Antibody variants against an acidic face of acyl carrier protein

This site on acyl carrier protein from Lactobacillales poses a mixed chemical problem. Exposed leucine, isoleucine and methionine side chains lie along a helix, surrounded by aspartates and glutamates. An antibody covering the greasy patch also displaces water from nearby carboxylates, which is costly unless they find new partners.

Target sequence: MLPTNTTVEIVSQLLVERFGVDENKVGNDLVFSRDLGADSLDIIEVVMQLEDKFEIRIADDDLENIQTMGDLVRIIDHEVASK

Starting antibody Fv: VH: QVQLVQSGAEVKKPGASVKVSCKASGYTFTHDSIHWVRQAPGQGLEWMGRIRLNNGDTKYAPRLQDRVTMTRDTSTSTVYMELSSLRSEDTAVYYCARTLSLEDYGMDVWGQGTTVTVSS VL: DVVMTQSPLSLPVTLGQPASISCKSSQSSHSHRLSKFLNWFQQRPGQSPRRLIYKASNLASGVPDRFSGSGSGTDFTLKISRVEAEDVGVYYCMQGLHYPPTFGQGTRLEIK

Modelled complex:
Amino acid sequence: MLPTNTTVEIVSQLLVERFGVDENKVGNDLVFSRDLGADSLDIIEVVMQLEDKFEIRIADDDLENIQTMGDLVRIIDHEVASK
Amino acid sequence: QVQLVQSGAEVKKPGASVKVSCKASGYTFTHDSIHWVRQAPGQGLEWMGRIRLNNGDTKYAPRLQDRVTMTRDTSTSTVYMELSSLRSEDTAVYYCARTLSLEDYGMDVWGQGTTVTVSS
Amino acid sequence: DVVMTQSPLSLPVTLGQPASISCKSSQSSHSHRLSKFLNWFQQRPGQSPRRLIYKASNLASGVPDRFSGSGSGTDFTLKISRVEAEDVGVYYCMQGLHYPPTFGQGTRLEIK
Repeated sequence: MLPTNTTVEIVSQLLVERFGVDENKVGNDLVFSRDLGADSLDIIEVVMQLEDKFEIRIADDDLENIQTMGDLVRIIDHEVASK
Repeated sequence: QVQLVQSGAEVKKPGASVKVSCKASGYTFTHDSIHWVRQAPGQGLEWMGRIRLNNGDTKYAPRLQDRVTMTRDTSTSTVYMELSSLRSEDTAVYYCARTLSLEDYGMDVWGQGTTVTVSS
Repeated sequence: DVVMTQSPLSLPVTLGQPASISCKSSQSSHSHRLSKFLNWFQQRPGQSPRRLIYKASNLASGVPDRFSGSGSGTDFTLKISRVEAEDVGVYYCMQGLHYPPTFGQGTRLEIK
């Protein structure tokens, strides 16, 4: 059973750890390519870690639409609610 | 039409550094990545790292991260790969290759290769 | 690093006959996605590598349709339906799902 941390908090912590970005610059408006220099492989690595953490499987069609941290949080919340 | 043209062959001594250039022509540098892949004589292909052209962000193979530096000059459409502290095992052909950022990880255009020889 | 194991490493083929090259990944984690990041390259003697197949089964532009790719999970195959003299060279698979990207050790195709 996961602790009561929000999806936003969990994703934020992972992005800080993986990309070394300032905590003050992490939020739902963060754009993966612009703000982190992330390519499609960076995004898929993040997604796979979050799938393991939340015990979910994100559909490939949803992966293609991920541009911001907010997109990712929304998809995770949807998948968690649908378990 | 799209070409990646690399700098010429280099001969270096152990402990030196080498800097190889890769210039794009027939194509505007935008959101692509340039990858570097090397091939030792008679051996297979080894991925070294990549640089994103829009912001200069880099990612390096873990085995090389302490010795490799990649940079870009957008005004000349050129990417550079520098490998320091050369050893004889670094003797190889060095290739640059383009990957489009949104579609696939395919390295669809390759440079002609640059031979680097490290000998004592 | 993920090891991509190719088989065979040396493949002598008679002109006009089929050829088949296997590529297996050492990493089963998230392997249902591997096909979207699996590429095949051809390197003719003295030339740079050339992309043949992307996403396991899609032909790259300008590649003859006698080449085909298939596979899923950790197991992938490159096939040439009828080998021609211009097909001589070394063939590599590459995975791009797990960093760092890694190539198979290569399969040398020769006309016997």

Every structure here is computed, and every outcome reflects a prediction about the interface rather than a measured affinity. Residues are numbered sequentially along each chain.

At the start, the heavy chain uses CDR-H2 to meet the target around Asp39, Asp42 and Glu45. The light chain covers target Leu41, Ile44 and Met48, and its CDR-L1 reaches target Glu51, Asp52 and Asp60. Each mutant is compared with the baseline, the best design so far.

The first mutant combines light-chain Arg33Leu and Gly96Tyr and is predicted to be tolerated, with no clear gain, so the baseline stays. In CDR-L1, Arg33 forms salt bridges with target Glu51 and Asp60 and a hydrogen bond to the Ile58 backbone. Leucine gives these up and rests against target Leu63, while the new CDR-L3 tyrosine only grazes the surface. Light-chain Lys36 switches from target Asp60 to Glu64, which light-chain Lys55 also engages, so rearranged pairings may offset the loss.

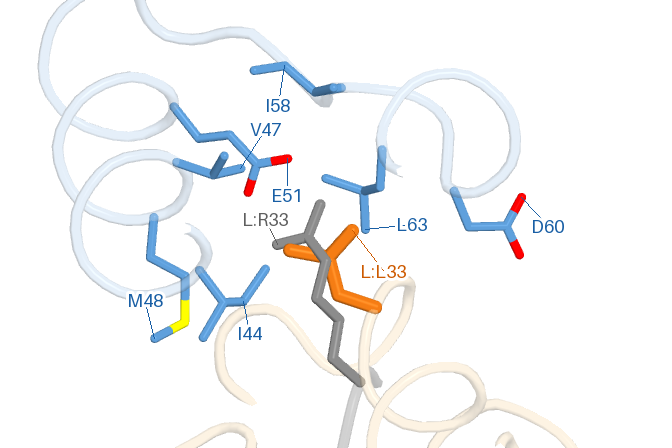
Light-chain Arg33Leu, with the old side chain gray, the new one orange, and target residues including Glu51, Asp60 and Leu63 blue. In every panel, a dashed line is a polar contact in that particular model; the text follows the consensus of the predictions, so the two can differ.

With light-chain His30Phe, computed binding goes down. This CDR-L1 histidine lies against target Met48 and Glu51 and hydrogen-bonds to Asp52. Phenylalanine keeps a ring but has no polar atoms for that bond. This is a plausible cause, although the mutant cannot be placed reliably on the target.

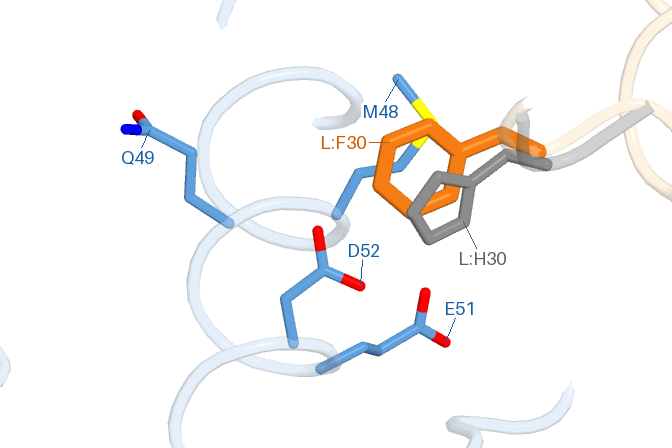
Light-chain His30Phe, superimposed near target Met48, Gln49, Glu51 and Asp52.

Light-chain His30Arg is predicted to be damaging as well. Arginine might seem a natural partner for target Glu51 and Asp52, yet no dependable binding geometry emerges. I infer that positive charge cannot substitute for the compact, polar ring of histidine.

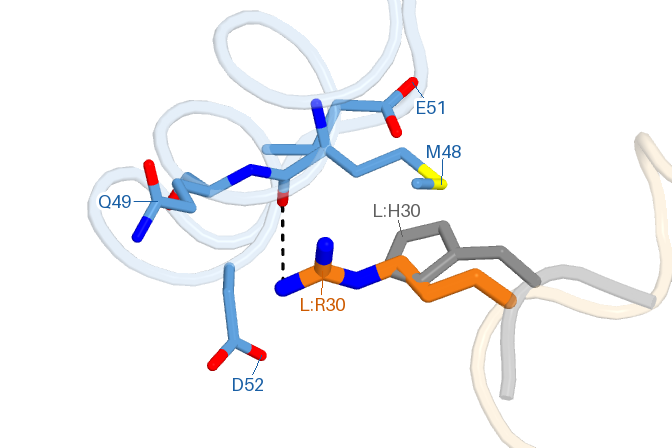
Light-chain His30Arg beside target Met48, Gln49, Glu51 and Asp52.

Heavy-chain Arg52Lys is predicted to boost binding greatly and becomes the baseline. In CDR-H2, the arginine lies along a target loop, touching Gly37 and Asp39 and hydrogen-bonding to the Gly37 backbone. Lysine instead forms salt bridges with target Asp39 and Asp42. Since the charge is unchanged, the benefit probably comes from placement, with the small ammonium group fitting between the carboxylates better than the broad guanidinium.

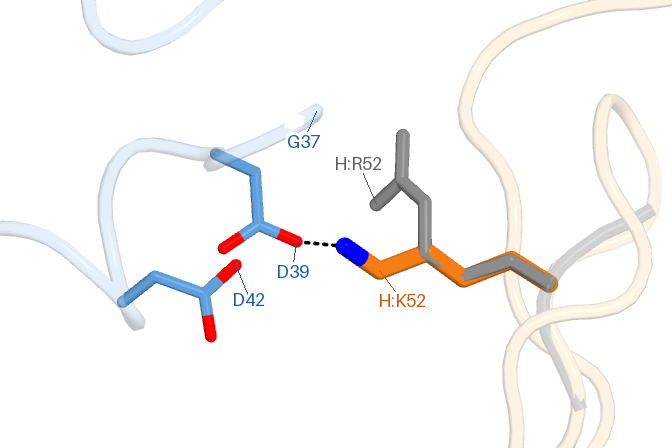
Heavy-chain Arg52Lys, superimposed near target Gly37, Asp39 and Asp42.

Light-chain Phe37Ile leaves computed binding about level and is not kept. The CDR-L1 phenylalanine sits against target Ile44, whereas isoleucine only brushes Leu41 and Ile44. Close aromatic packing here appears dispensable, at least when the replacement is still hydrophobic.

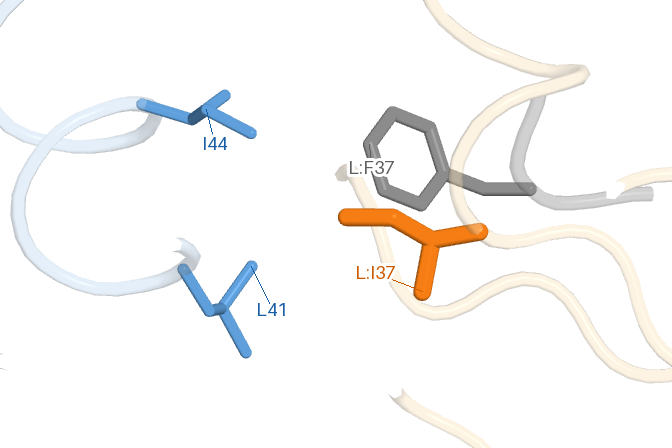
Light-chain Phe37Ile with target Leu41 and Ile44.

Together, heavy-chain Asn54Arg and Leu102Asp are predicted to be advantageous, and both enter the baseline. The contacts do not explain why. Position 54 in CDR-H2 has no persistent target partner before or after, and position 102 in CDR-H3 just skims target Ser40 either way. Neither replacement can be credited separately.

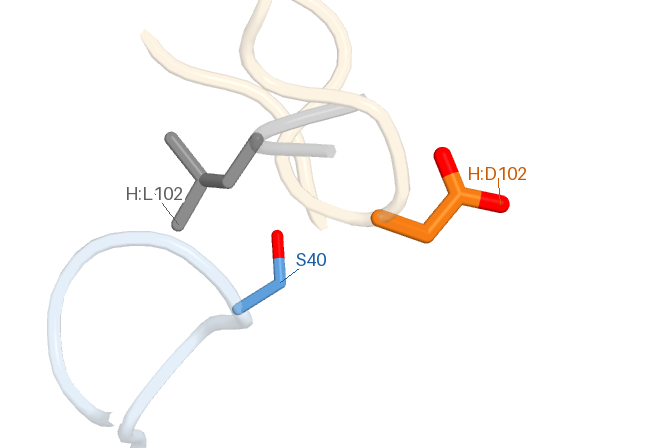
Heavy-chain Leu102Asp, superimposed near target Ser40.

A mutant carrying heavy-chain Ser33Tyr and light-chain His30Val is much less likely to bind, by the model. In the baseline, His30 now hydrogen-bonds to both target Glu51 and Asp52, which a valine side chain cannot do. Ser33 in CDR-H1 has no lasting target contact, but a bulky tyrosine could cause trouble of its own. The modelled complex is too uncertain to distinguish these possibilities.

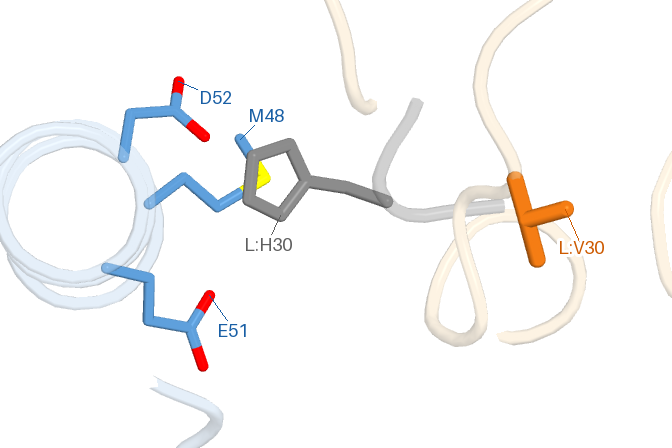
Light-chain His30Val, superimposed near target Met48, Glu51 and Asp52.

Heavy-chain Lys59Asp with light-chain Leu97Ile is predicted to diminish binding sharply. Lys59 in CDR-H2 pairs with target Glu45, despite lying near target Arg18. Aspartate loses that bridge and puts a negative charge beside target Asp42. Heavy-chain Lys52 also loses its bridge to target Asp39, although heavy-chain Arg50 picks up Asp39 and Asp42. In CDR-L3, isoleucine contacts target Met48 as leucine does, so the charge reversal is the likelier cause, though it is not tested alone.

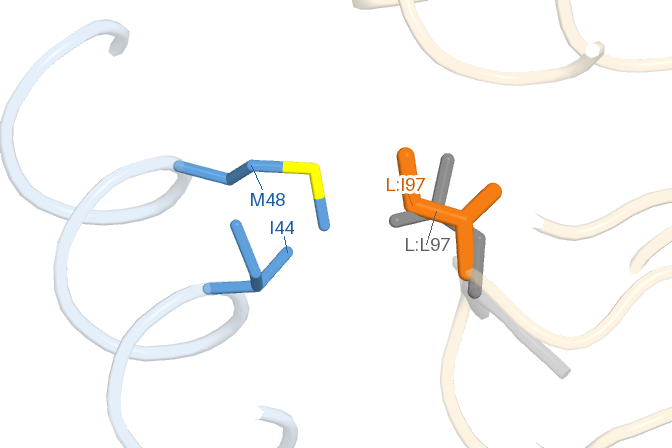
Light-chain Leu97Ile with target Ile44 and Met48.

When light-chain His30Phe is tried on the current baseline, computed binding goes down steeply. This time the ring can be placed, against target Met48, Glu51, Asp52 and Arg57. The hydrogen bonds to Glu51 and Asp52 are gone, however, and light-chain His32 loses its contact with target Arg57. Packing apparently does not compensate for covering carboxylates without offering them a donor.

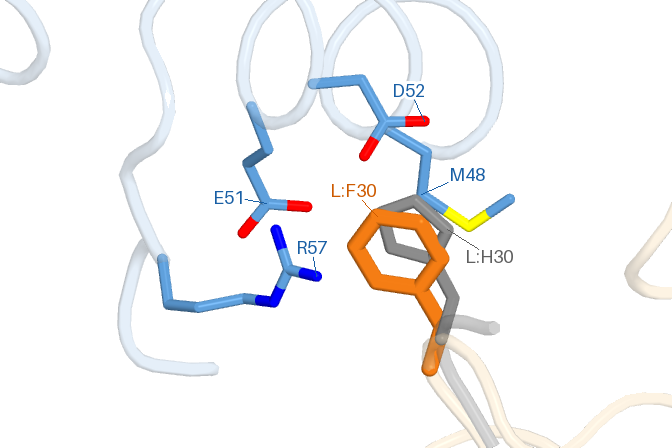
Light-chain His30Phe among target Met48, Glu51, Asp52 and Arg57.

The combination of heavy-chain Asp102Thr and light-chain Arg33Val is predicted to be damaging. Valine gives up the arginine's bonds to target Glu51, Asp60 and the Ile58 backbone, and scarcely reaches Ile44 or Leu63. Threonine, like aspartate, only skims target Ser40. Heavy-chain Tyr105 gains a hydrogen bond to that serine, but heavy-chain Lys52 loses its bridge to target Asp39. Valine may be too short to supply the packing that leucine offers at light-chain 33, though the accompanying replacements cloud that comparison.

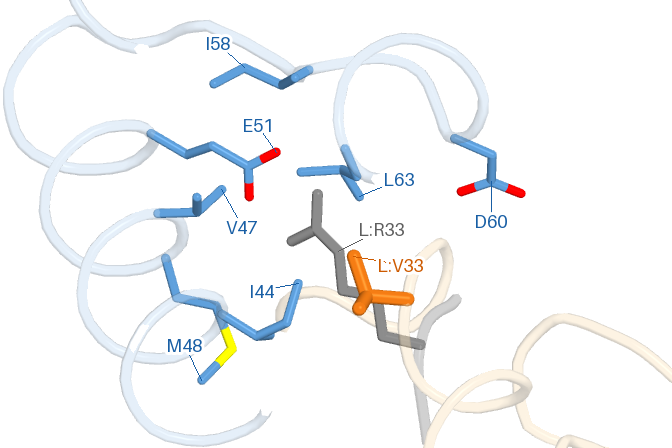
Light-chain Arg33Val with target residues including Ile44, Glu51, Asp60 and Leu63.

Heavy-chain Arg50Lys plus light-chain Leu97Trp makes the antibody far less likely to bind, by the model. Arg50 in CDR-H2, initially bridged to target Asp42, touches it only lightly in this baseline, while Leu97 lies against target Met48. Tryptophan may be too large for that spot, but there is no trustworthy complex to inspect, and either replacement could be responsible.

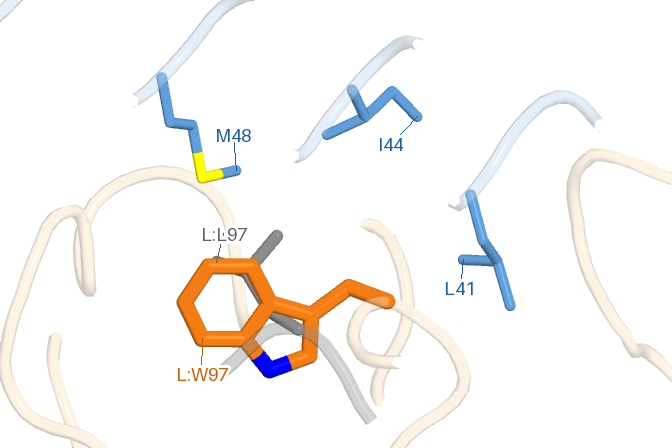
Light-chain Leu97Trp near target Leu41, Ile44 and Met48.

Heavy-chain Lys52Gly is predicted to diminish binding. Removing the side chain removes the salt bridges to target Asp39 and Asp42, along with a hydrogen bond that the lysine makes to the Gly37 backbone in this baseline. Heavy-chain Arg50 takes over target Asp39, which may cushion the loss. The result supports the value of a well-placed lysine here.

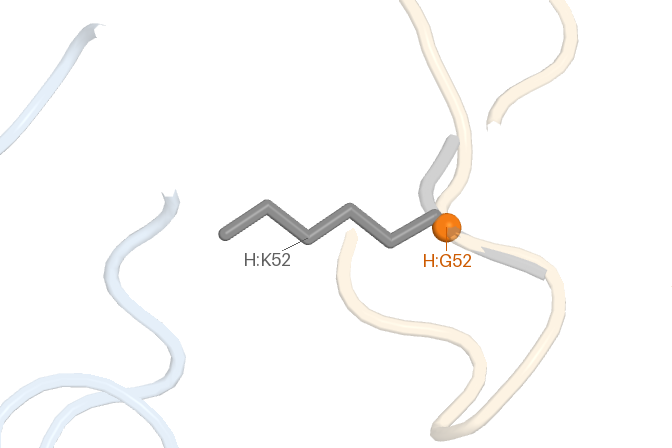
Heavy-chain Lys52Gly in superposition, with no target residue near enough to be drawn.

For heavy-chain Thr99Ser with light-chain His30Arg, computed binding goes down by a wide margin. Thr99 in CDR-H3 has no stable target contact, whereas His30 engages target Met48, Glu51 and Asp52. The mutant's placement is uncertain. Because His30Arg is unfavorable alone in the starting design, I suspect it here too, without excluding an effect of serine on the loop.

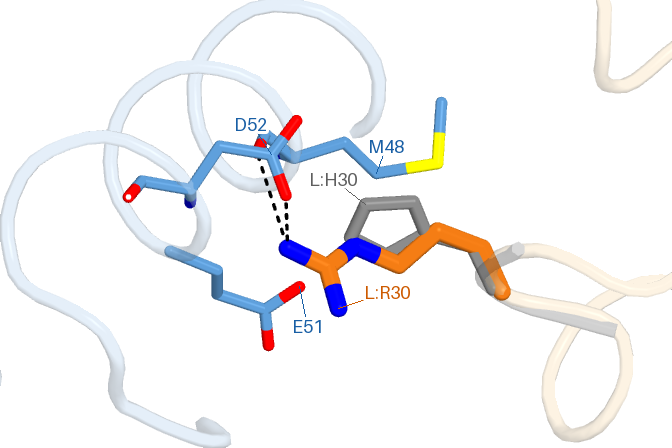
Light-chain His30Arg beside target Met48, Glu51 and Asp52.

Heavy-chain Ser33Val with light-chain His98Phe is predicted to be advantageous, and the pair is carried forward. In CDR-L3, His98 has no consistent target partner, but phenylalanine reaches target Met48, whose flexible thioether side chain suits an aromatic neighbor. Light-chain His30 also gains packing against target Asp52. Heavy-chain position 33 still makes no steady contact, so the ring is the more visible explanation, although valine could act indirectly.

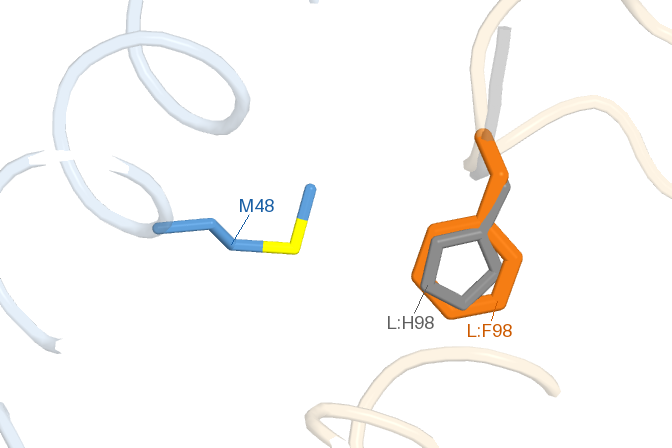
Light-chain His98Phe with target Met48.

Light-chain Phe98Val is predicted to be damaging, so phenylalanine stays. The shorter valine no longer holds contact with target Met48, and light-chain His30 loses its added packing on target Asp52. Since heavy-chain Val33 is retained, this comparison isolates position 98 and suggests that it needs reach as well as hydrophobicity.

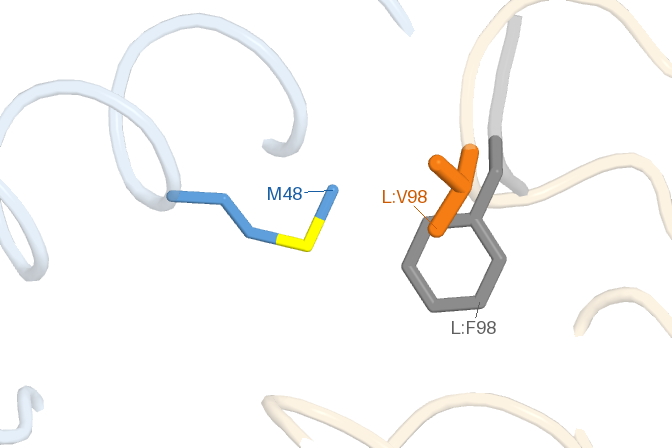
Light-chain Phe98Val with target Met48.

The best design overall carries heavy-chain Ser33Val, Arg52Lys, Asn54Arg and Leu102Asp, together with light-chain His98Phe. Its computed binding is far better than that of the starting antibody, and its interface is modelled with confidence.

Final sequence: VH: QVQLVQSGAEVKKPGASVKVSCKASGYTFTHDVIHWVRQAPGQGLEWMGRIKLRNGDTKYAPRLQDRVTMTRDTSTSTVYMELSSLRSEDTAVYYCARTLSDEDYGMDVWGQGTTVTVSS VL: DVVMTQSPLSLPVTLGQPASISCKSSQSSHSHRLSKFLNWFQQRPGQSPRRLIYKASNLASGVPDRFSGSGSGTDFTLKISRVEAEDVGVYYCMQGLFYPPTFGQGTRLEIK

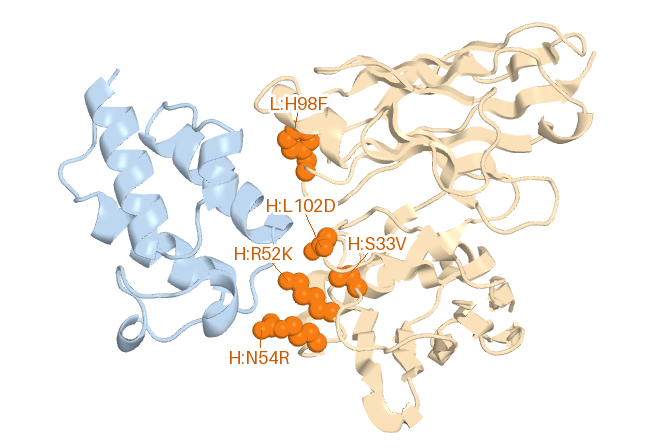
The whole final complex, with the target pale blue, the antibody pale orange, and side chains that differ from the start as orange spheres.

The predictions favor a binder that gives this target's carboxylates precisely placed partners while covering its hydrophobic helix. On the heavy chain, that means lysine at 52 for target Asp39 and Asp42, and probably lysine at 59 for target Glu45. On the light chain, it means histidine at 30, hydrogen-bonding to target Glu51 and Asp52, and phenylalanine at 98, joining Leu97 over target Met48. Light-chain Arg33 and Lys36 pair with target Asp60, although leucine at 33 is tolerated in one combination. Light-chain Phe37 covers target Leu41 and Ile44 but can give way to isoleucine.

The predictions argue against replacing light-chain His30 with phenylalanine or arginine, removing the heavy-chain Lys52 side chain, or shrinking light-chain Phe98 to valine. On the weaker evidence of paired replacements, they also disfavor an acid at heavy-chain 59, valine at light-chain 30 or 33, and tryptophan at light-chain 97.